# Side-chain swaps in an antibody Fv against a Stenotrophomonas plasmid stabilization protein

The site posed a problem of mixed chemistry. Along a mostly helical surface, glutamates, arginines and a histidine lay close to leucines, prolines, an isoleucine and a phenylalanine. A binder had to cover the greasy side chains while leaving the charged ones either a partner or access to water. The target was a plasmid stabilization protein, or possibly one domain of it, from an unclassified Stenotrophomonas.

Target sequence: MTVTWKPTALEDRHRLLEAALLLAIAKPDPHLFAAAVARDESFQAEGAGLDGVATFKRGPEPGSYVYTTQDGHFVLLYSRDSGQVEIERVYPARSNWKSTV

Starting Fv: VH: EVQLQESGPGLVKPGGSLSLSCAASGFSIENYILSWVRQTPERGLEWVAYIRFSGKTHYAPSTVKGRFTVSRDNAKNTLYLQMNSLTSEDTAVYYCAANESVLEFFFQYWGQGTLVTVSS VL: DIQMTQSPASLSASVGDRVTITCRASENIVVVLAWYQQKPGKSPKLLVYNANKLQEGVPSRFSGSGSGTDFSLTISSLQPEDFATYYCQHGNVRSATFGSGTKLEIK

The predicted pose of the binder on its target:
Amino acid sequence: MTVTWKPTALEDRHRLLEAALLLAIAKPDPHLFAAAVARDESFQAEGAGLDGVATFKRGPEPGSYVYTTQDGHFVLLYSRDSGQVEIERVYPARSNWKSTV
Amino acid sequence: EVQLQESGPGLVKPGGSLSLSCAASGFSIENYILSWVRQTPERGLEWVAYIRFSGKTHYAPSTVKGRFTVSRDNAKNTLYLQMNSLTSEDTAVYYCAANESVLEFFFQYWGQGTLVTVSS
Amino acid sequence: DIQMTQSPASLSASVGDRVTITCRASENIVVVLAWYQQKPGKSPKLLVYNANKLQEGVPSRFSGSGSGTDFSLTISSLQPEDFATYYCQHGNVRSATFGSGTKLEIK
């Protein structure tokens, strides 16, 4: 079983992280910087665990699934097929992500 | 494991063009930000360009005039740098680099480097 | 443009020594700084990122510290394979800037 990130999901992570890091740099605030980095590391870690998940919530399209991050703030949209998990998008949980699919 | 290999060295006259390639092995470049960095004894290490997962590109100010173009071919697992209108200031060892991070801040893996000489 | 000033430019030391090299940024970069090792004829190798995070596979005798404008790389007990040139580097979403290097030579 492998977990991969589509370029779209990596660009979603980049956009979320860039916004947080730019704020932390502008203040400057090393605690905000560390928190932003830790959040992206948690996306990587939680995404890597998706191939071991026994239950999964269906997404808005056939063959798609949804994972809510442990902090409840983000959603990973992914697909599963024959020993592969592919993470397609990362959305804020309280956004209109369902309407943009 | 992770390996990057630039095309062989090149000699070009001022005003000429050269295309560099960087072949990756042991991993798929699909998930990597790819970069070019060059080095001379006089100017040291100097970032040239990067290309993101989506194909979006960014260039150092030294390429502001549109002389360099970076591209990637994920099917061939290869990064490219097209260099036009070369001057003696473009003489350097050119490295390709890859980073698994979603940010282009640092350079995690490096190729061996290839010498480009721009000389009459 | 952010400039990175490394010191010293060169340093002589013996196996077993504790060595510290420094890097100063021209403006506050928080912790967005990396350290690289380069041996003659070889490409750079990432040692430390985000000021104090050790890259996988790098020996624990290497450590980075600092935030804001002043940063350092320390080798706690110098080994024969550590004689090299060390570079600091800052990067952001639009650029990357390297220091001029510190050459670490055997005494």

All structures and outcomes here were computed, not measured, and may not reflect real binding.

HC and LC mark the binder's heavy and light chains, and residues without either prefix belong to the target. Numbering is sequential along each chain. Each mutant was made from, and compared with, the best design so far, called the reference.

In the starting model, CDR-H2 faced Leu10, Glu11 and His14, while CDR-H3 followed the helix from Leu10 to Leu21. CDR-L1 covered the nonpolar patch of Ile25, Pro28, Pro30 and Phe33.

## HC F53Y/L103G

Introducing HC F53Y/L103G gave no real shift in predicted binding, and the reference stayed. In CDR-H2, HC Tyr53 lay against Leu10 and Glu11 as the phenylalanine had, and added a hydrogen bond to the Leu10 backbone. In CDR-H3, HC Gly103 gave up the leucine's contacts with Leu17 and Leu21, and HC Val102 lost its backbone hydrogen bond to His14. Gains and losses may have cancelled.

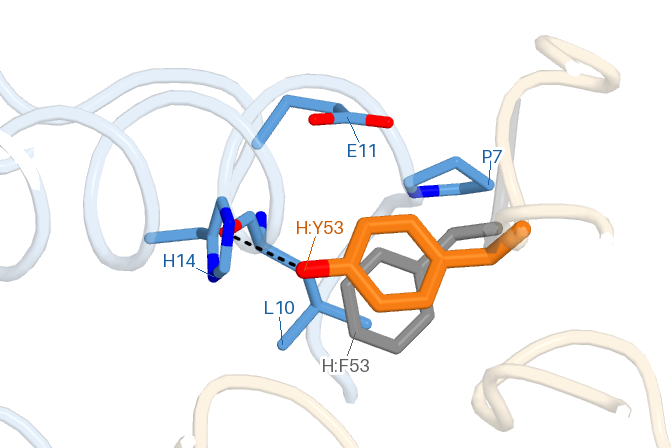
HC F53Y, with the old side chain in gray, the new one in orange, and target Pro7, Leu10, Glu11 and His14 in blue. These views use one predicted model apiece and draw its polar contacts as dashes; some don't hold up in repeat predictions, and the text doesn't count them.

## HC S54D / LC R94A

The computed effect of HC S54D / LC R94A was reduced target engagement. HC Ser54 had hydrogen-bonded to Glu11, and LC Arg94 in CDR-L3 had grazed Glu18. The mutant could not be placed reliably, but adding a carboxylate beside one glutamate and removing a positive charge near another could both have been unfavorable.

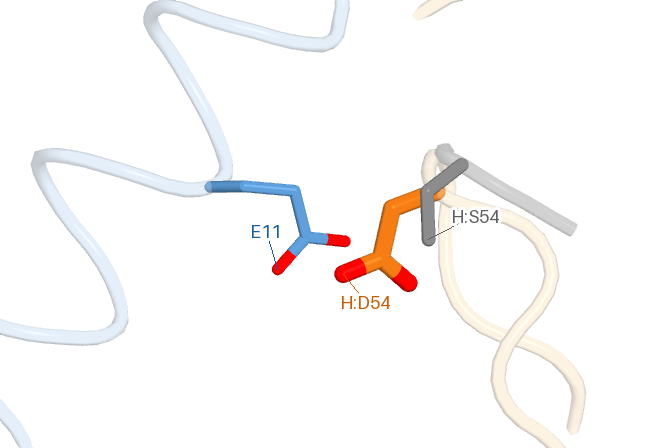
HC S54D laid onto the earlier pose, with target Glu11.

## HC F105G / LC N50Y

Predicted binding after HC F105G / LC N50Y was far worse than the reference's. HC Phe105 had rested on Leu21, while LC Asn50 in CDR-L2 only brushed Phe33 and Val37. No trustworthy pose emerged. Glycine may have uncovered Leu21 and loosened CDR-H3, or the tyrosine may have lacked room.

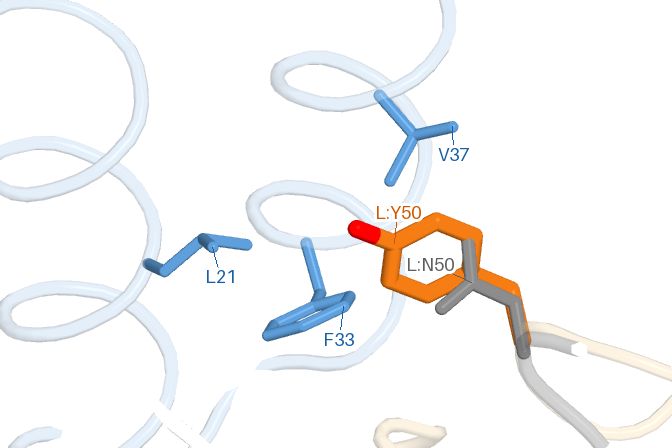
LC N50Y with target Leu21, Phe33 and Val37.

## HC V102L / LC V30T

The binder was modified through HC V102L / LC V30T, and its modelled affinity fell sharply. HC Val102 had sat among Leu10, Arg13 and His14, and LC Val30 against Ile25, Pro30 and Phe33. The new arrangement was uncertain. Leucine could have crowded the helix, while threonine would have brought a hydroxyl to a nonpolar patch.

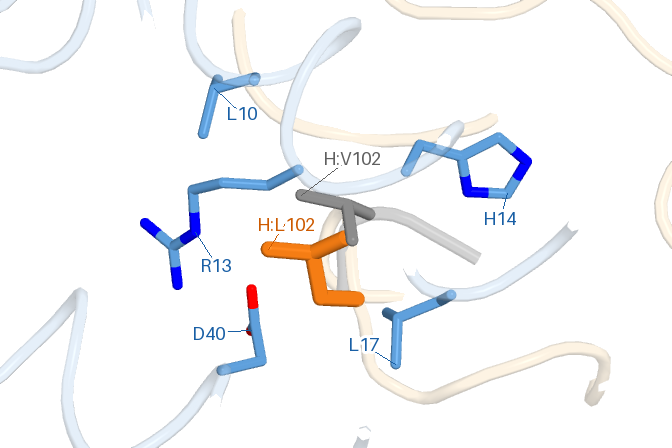
HC V102L with target Leu10, Arg13, His14, Leu17 and Asp40.

## HC N31Y / LC N28I

Introducing HC N31Y / LC N28I left expected binding about level, and neither swap was kept. In CDR-H1, HC Tyr31 touched Pro7 where the asparagine had touched Leu10. In CDR-L1, LC Ile28 exchanged Pro28 for Pro30. Hydrogen bonds to Glu11 and His14 appeared elsewhere, but LC Val32 left Phe33. The swaps seemed mainly to redistribute contact.

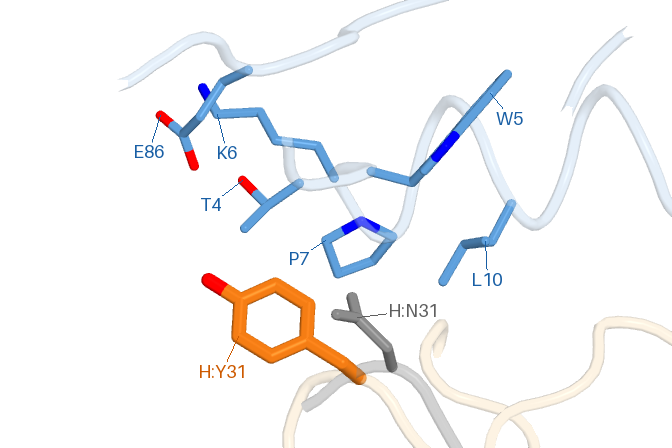
HC N31Y with nearby target residues, including Trp5, Pro7 and Leu10.

## HC V102G/E104L / LC V30M

With HC V102G/E104L / LC V30M, computed engagement was comparable to that of the reference, which stayed. In a shifted pose, HC Gly102 lost the valine's hold on the helix, while HC Leu104 settled on His14 and Leu17, where the glutamate had only skimmed His14. The longer LC Met30 kept the valine's partners and also reached Ala24, Pro28 and Asp29. The added packing plausibly offset the loss.

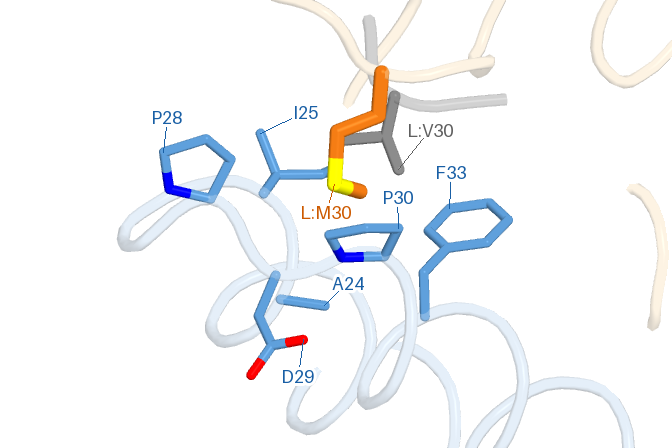
LC V30M with target Ala24, Ile25, Pro28, Asp29, Pro30 and Phe33.

## HC F53P/V102I

Binding after HC F53P/V102I was predicted to be far worse, and no dependable pose remained. Proline removed the aromatic ring that had covered Leu10 and Glu11, and may have distorted CDR-H2. HC Ile102, like the earlier leucine, may have been too large beside Arg13 and His14, although neither was tested alone.

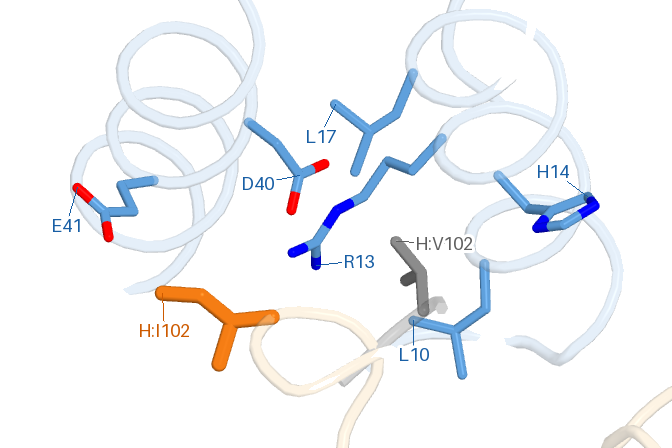
HC V102I laid onto the earlier pose, with target residues including Leu10, Arg13 and His14.

## HC S101P / LC V31L

Through HC S101P / LC V31L, modelled affinity rose, and this mutant became the reference. HC Pro101 met His14, whereas the serine had lacked a lasting contact. LC Leu31 retained Phe33 and extended to Pro30. Proline may have stiffened CDR-H3, and leucine may have filled the nonpolar patch better.

The pose also moved. HC Arg52 switched its salt bridge from Glu11 to Glu18, and His14 gained a hydrogen bond with HC Glu104 while losing its backbone-mediated bond with HC Val102.

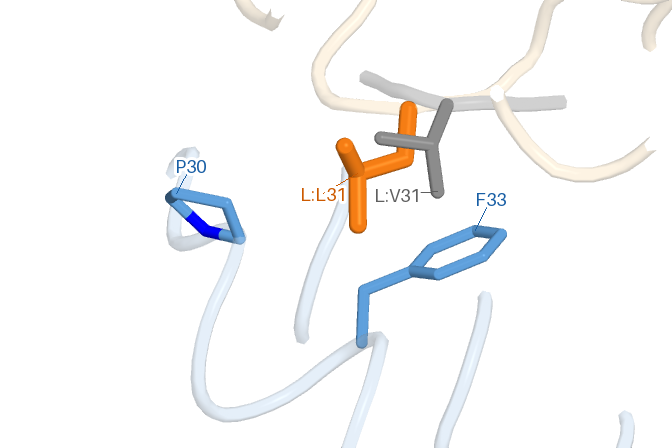
LC V31L with target Pro30 and Phe33.

## HC F53S / LC K53Y

Introducing HC F53S / LC K53Y brought a steep decline in predicted binding. In the reference, HC Phe53 lay on Glu11 and His14, and LC Lys53 in CDR-L2 formed a salt bridge with Glu41. The mutant's placement was unresolved. Loss of the HC ring, the LC charge or both could account for the decline.

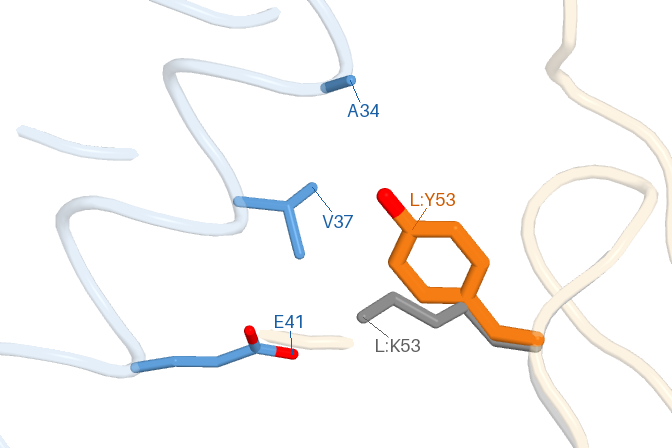
LC K53Y laid onto the earlier pose, with target Ala34, Val37 and Glu41.

## HC E104L / LC V32A

HC E104L / LC V32A had little effect on computed engagement, so the reference stood. HC Glu104 had hydrogen-bonded to His14 but sat near the like charge of Glu18. HC Leu104 avoided that pairing, made a backbone hydrogen bond with His14, and contacted Leu17, Glu18 and Phe33. LC Ala32 traded the valine's Ile25 and Phe33 for Leu21, and LC Val30 slipped off Pro28 and Phe33, perhaps cancelling any benefit.

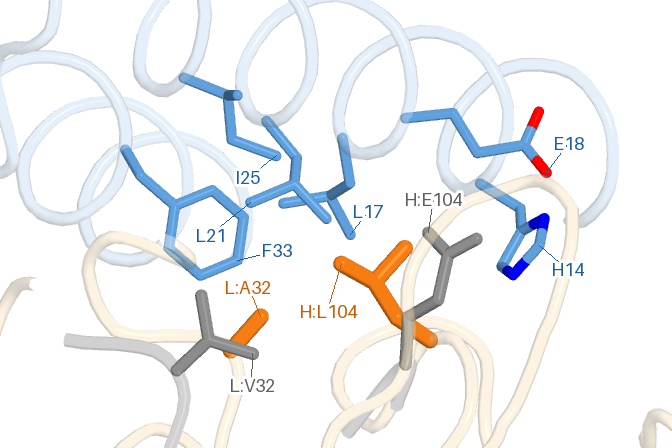
HC E104L and LC V32A with target His14, Leu17, Glu18, Leu21, Ile25 and Phe33.

## HC F53Y/N99T / LC V32A

Predicted binding after HC F53Y/N99T / LC V32A was better than the reference's, and all three swaps were carried forward. The ring at HC 53 moved from Glu11 and His14 to Pro7 and Leu10. LC Ala32 released Ile25 but kept Phe33, and HC 99 in CDR-H3 made no consistent contact before or after.

HC Arg52 returned its salt bridge from Glu18 to Glu11 and lost its hydrogen bond to His14, while HC Glu104 no longer lay close to Glu18. Better charge pairing may have helped, but no single swap could be credited.

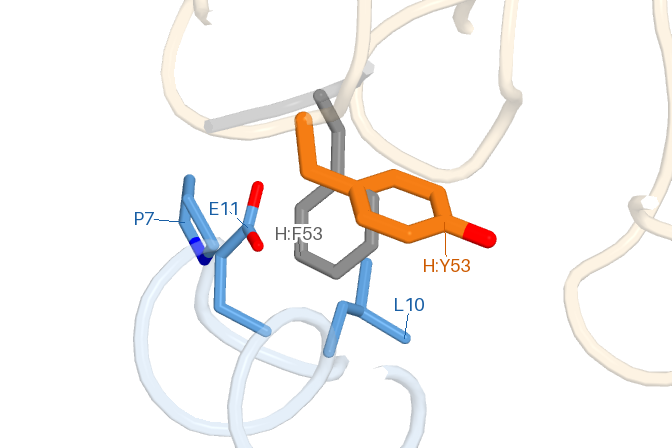
HC F53Y with target Pro7, Leu10 and Glu11, the old binder laid onto the new pose.

## HC E104D/F105W / LC K53Y

Once the binder carried HC E104D/F105W / LC K53Y, its expected affinity fell a long way, and its pose became unreliable. The shorter aspartate may have missed the hydrogen bond that HC Glu104 made to His14, and tryptophan may have been too bulky where HC Phe105 met Leu21. LC Tyr53 again removed the charge that had paired with Glu41.

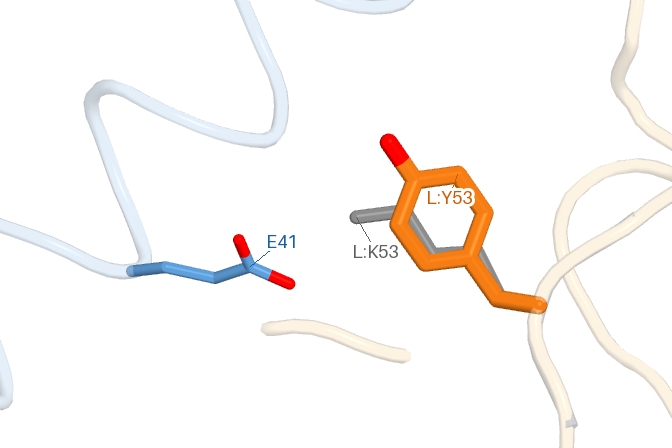
LC K53Y laid onto the earlier pose, with target Glu41.

## HC S54A/E104L

Introducing HC S54A/E104L improved predicted binding, making this mutant the reference. HC Ala54 lost the serine's side-chain hydrogen bond to Glu11 but kept the packing and the backbone hydrogen bond. HC Leu104 stayed on Leu17 and gave up the glutamate's contacts with His14. HC Arg52 also came near the like charge of Arg15.

These contacts did not explain the gain. One possibility is that nonpolar side chains cost less to bury than the hydroxyl and carboxylate, although HC E104L had brought no net gain in two earlier combinations.

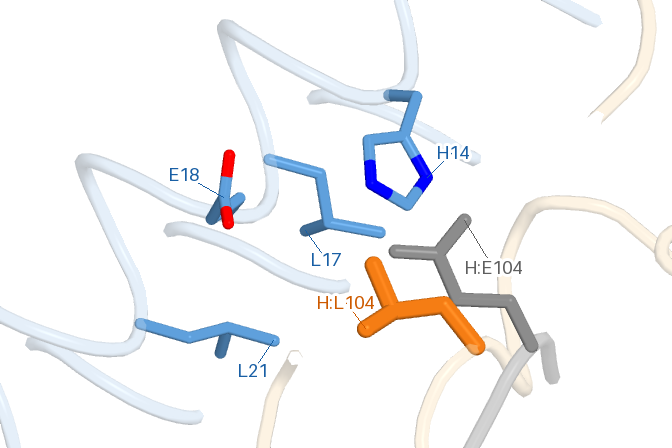
HC E104L with target His14, Leu17, Glu18 and Leu21.

## HC N31S / LC G91Y

The modelled effect of HC N31S / LC G91Y was weaker engagement. HC Asn31 had leaned on Leu10, whereas serine only grazed it and Trp5. LC 91 in CDR-L3 made no stable contact as either residue. HC Val102 gained Arg13 and His14, but HC Pro101 left Arg13 and HC Phe105 left Leu21, so the tyrosine's bulk may have displaced CDR-H3.

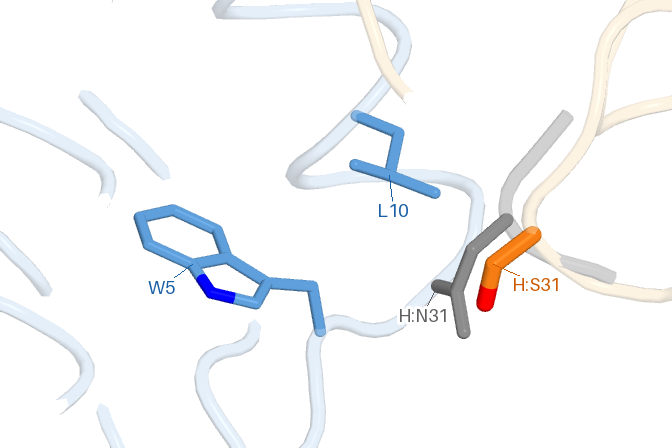
HC N31S with target Trp5 and Leu10.

## HC K56E / LC N92S

Computed binding after HC K56E / LC N92S was far worse than the reference's. Neither position had held a lasting contact, and LC Ser92 still had none. HC Glu56 in CDR-H2 formed a salt bridge with Arg15 but also approached Glu11, and HC Ala54 lost its hold on that glutamate. Repulsion from Glu11 may have outweighed the new ion pair.

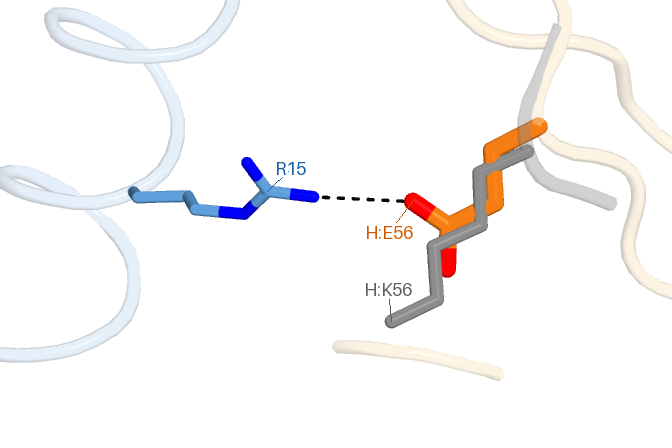
HC K56E with target Arg15.

## LC N92S/S95T

With the binder modified through LC N92S/S95T, predicted affinity held steady, and the reference was retained. Neither CDR-L3 position engaged the target consistently before or after. Since LC N92S was tolerated here, HC K56E was the likelier cause of the previous decline.

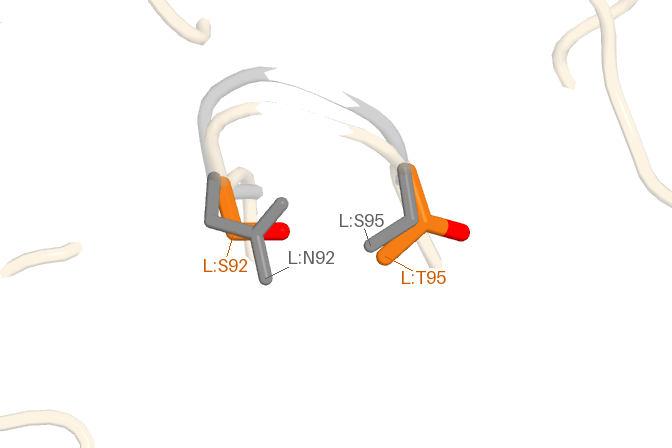
LC N92S/S95T, with no target residue close enough to be drawn.

## HC Y53F/E100D

Introducing HC Y53F/E100D caused a large decline in expected binding. HC Tyr53 had covered Pro7 and Leu10 and made a backbone hydrogen bond with Glu11. Phenylalanine lacked that bond and lay over Leu10, Glu11 and His14. HC 100 had no persistent contact as either acid, but neighboring HC Pro101 came off Arg13. The hydroxyl may have mattered in this pose, or aspartate may have reshaped CDR-H3.

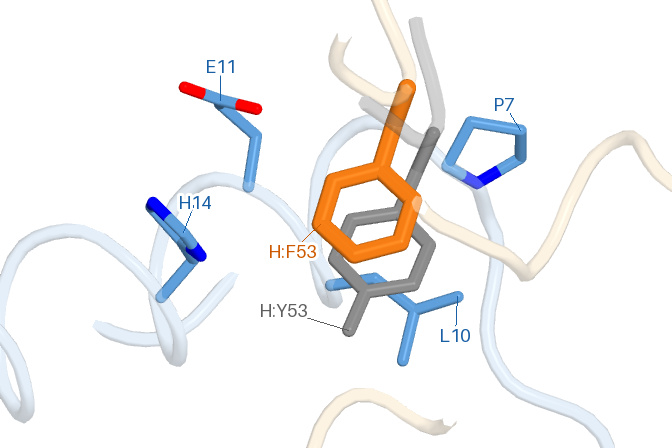
HC Y53F with target Pro7, Leu10, Glu11 and His14.

## The resulting design and what the target favors

The best design carried HC F53Y/S54A/N99T/S101P/E104L and LC V31L/V32A. It had a confidently modelled interface and was predicted to bind far better than the starting Fv.

Final sequence: VH: EVQLQESGPGLVKPGGSLSLSCAASGFSIENYILSWVRQTPERGLEWVAYIRYAGKTHYAPSTVKGRFTVSRDNAKNTLYLQMNSLTSEDTAVYYCAATEPVLLFFFQYWGQGTLVTVSS VL: DIQMTQSPASLSASVGDRVTITCRASENIVLALAWYQQKPGKSPKLLVYNANKLQEGVPSRFSGSGSGTDFSLTISSLQPEDFATYYCQHGNVRSATFGSGTKLEIK

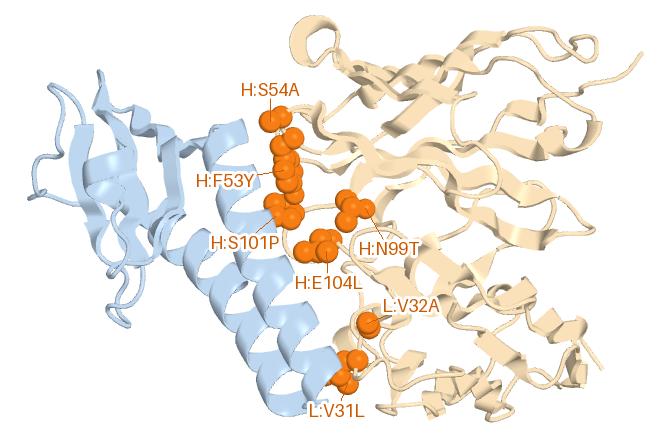
The whole final complex, with the target in pale blue, the binder in pale orange and side chains that differ from the start as orange spheres.

At the charged end of the site, the predictions favored HC Arg52 pairing with Glu11 and hydrogen-bonding to His14. Beside it they favored an aromatic ring at HC 53, in the final setting a tyrosine over Pro7 and Leu10, and a small neutral residue at HC 54.

Farther along, they favored nonpolar side chains, with HC Pro101 on Arg13, HC Leu104 on Leu17 and HC Phe105 on Leu21. LC Val30 and LC Leu31 covered the patch around Pro30 and Phe33, and alanine sufficed at LC 32.

Because swaps always came in groups, the cautions are inferences. The predictions disfavored acids at HC 54 or HC 56 near Glu11, side chains larger than valine at HC 102, and loss of the aromatic ring at HC 53. Mutants with glycine or tryptophan at HC 105, threonine at LC 30, or tyrosine at LC 50, LC 53 or LC 91 also fared poorly. Overall, the predictions favored a binder that offered Glu11 a positive partner and covered the neighboring hydrophobic surface with closely fitting nonpolar side chains.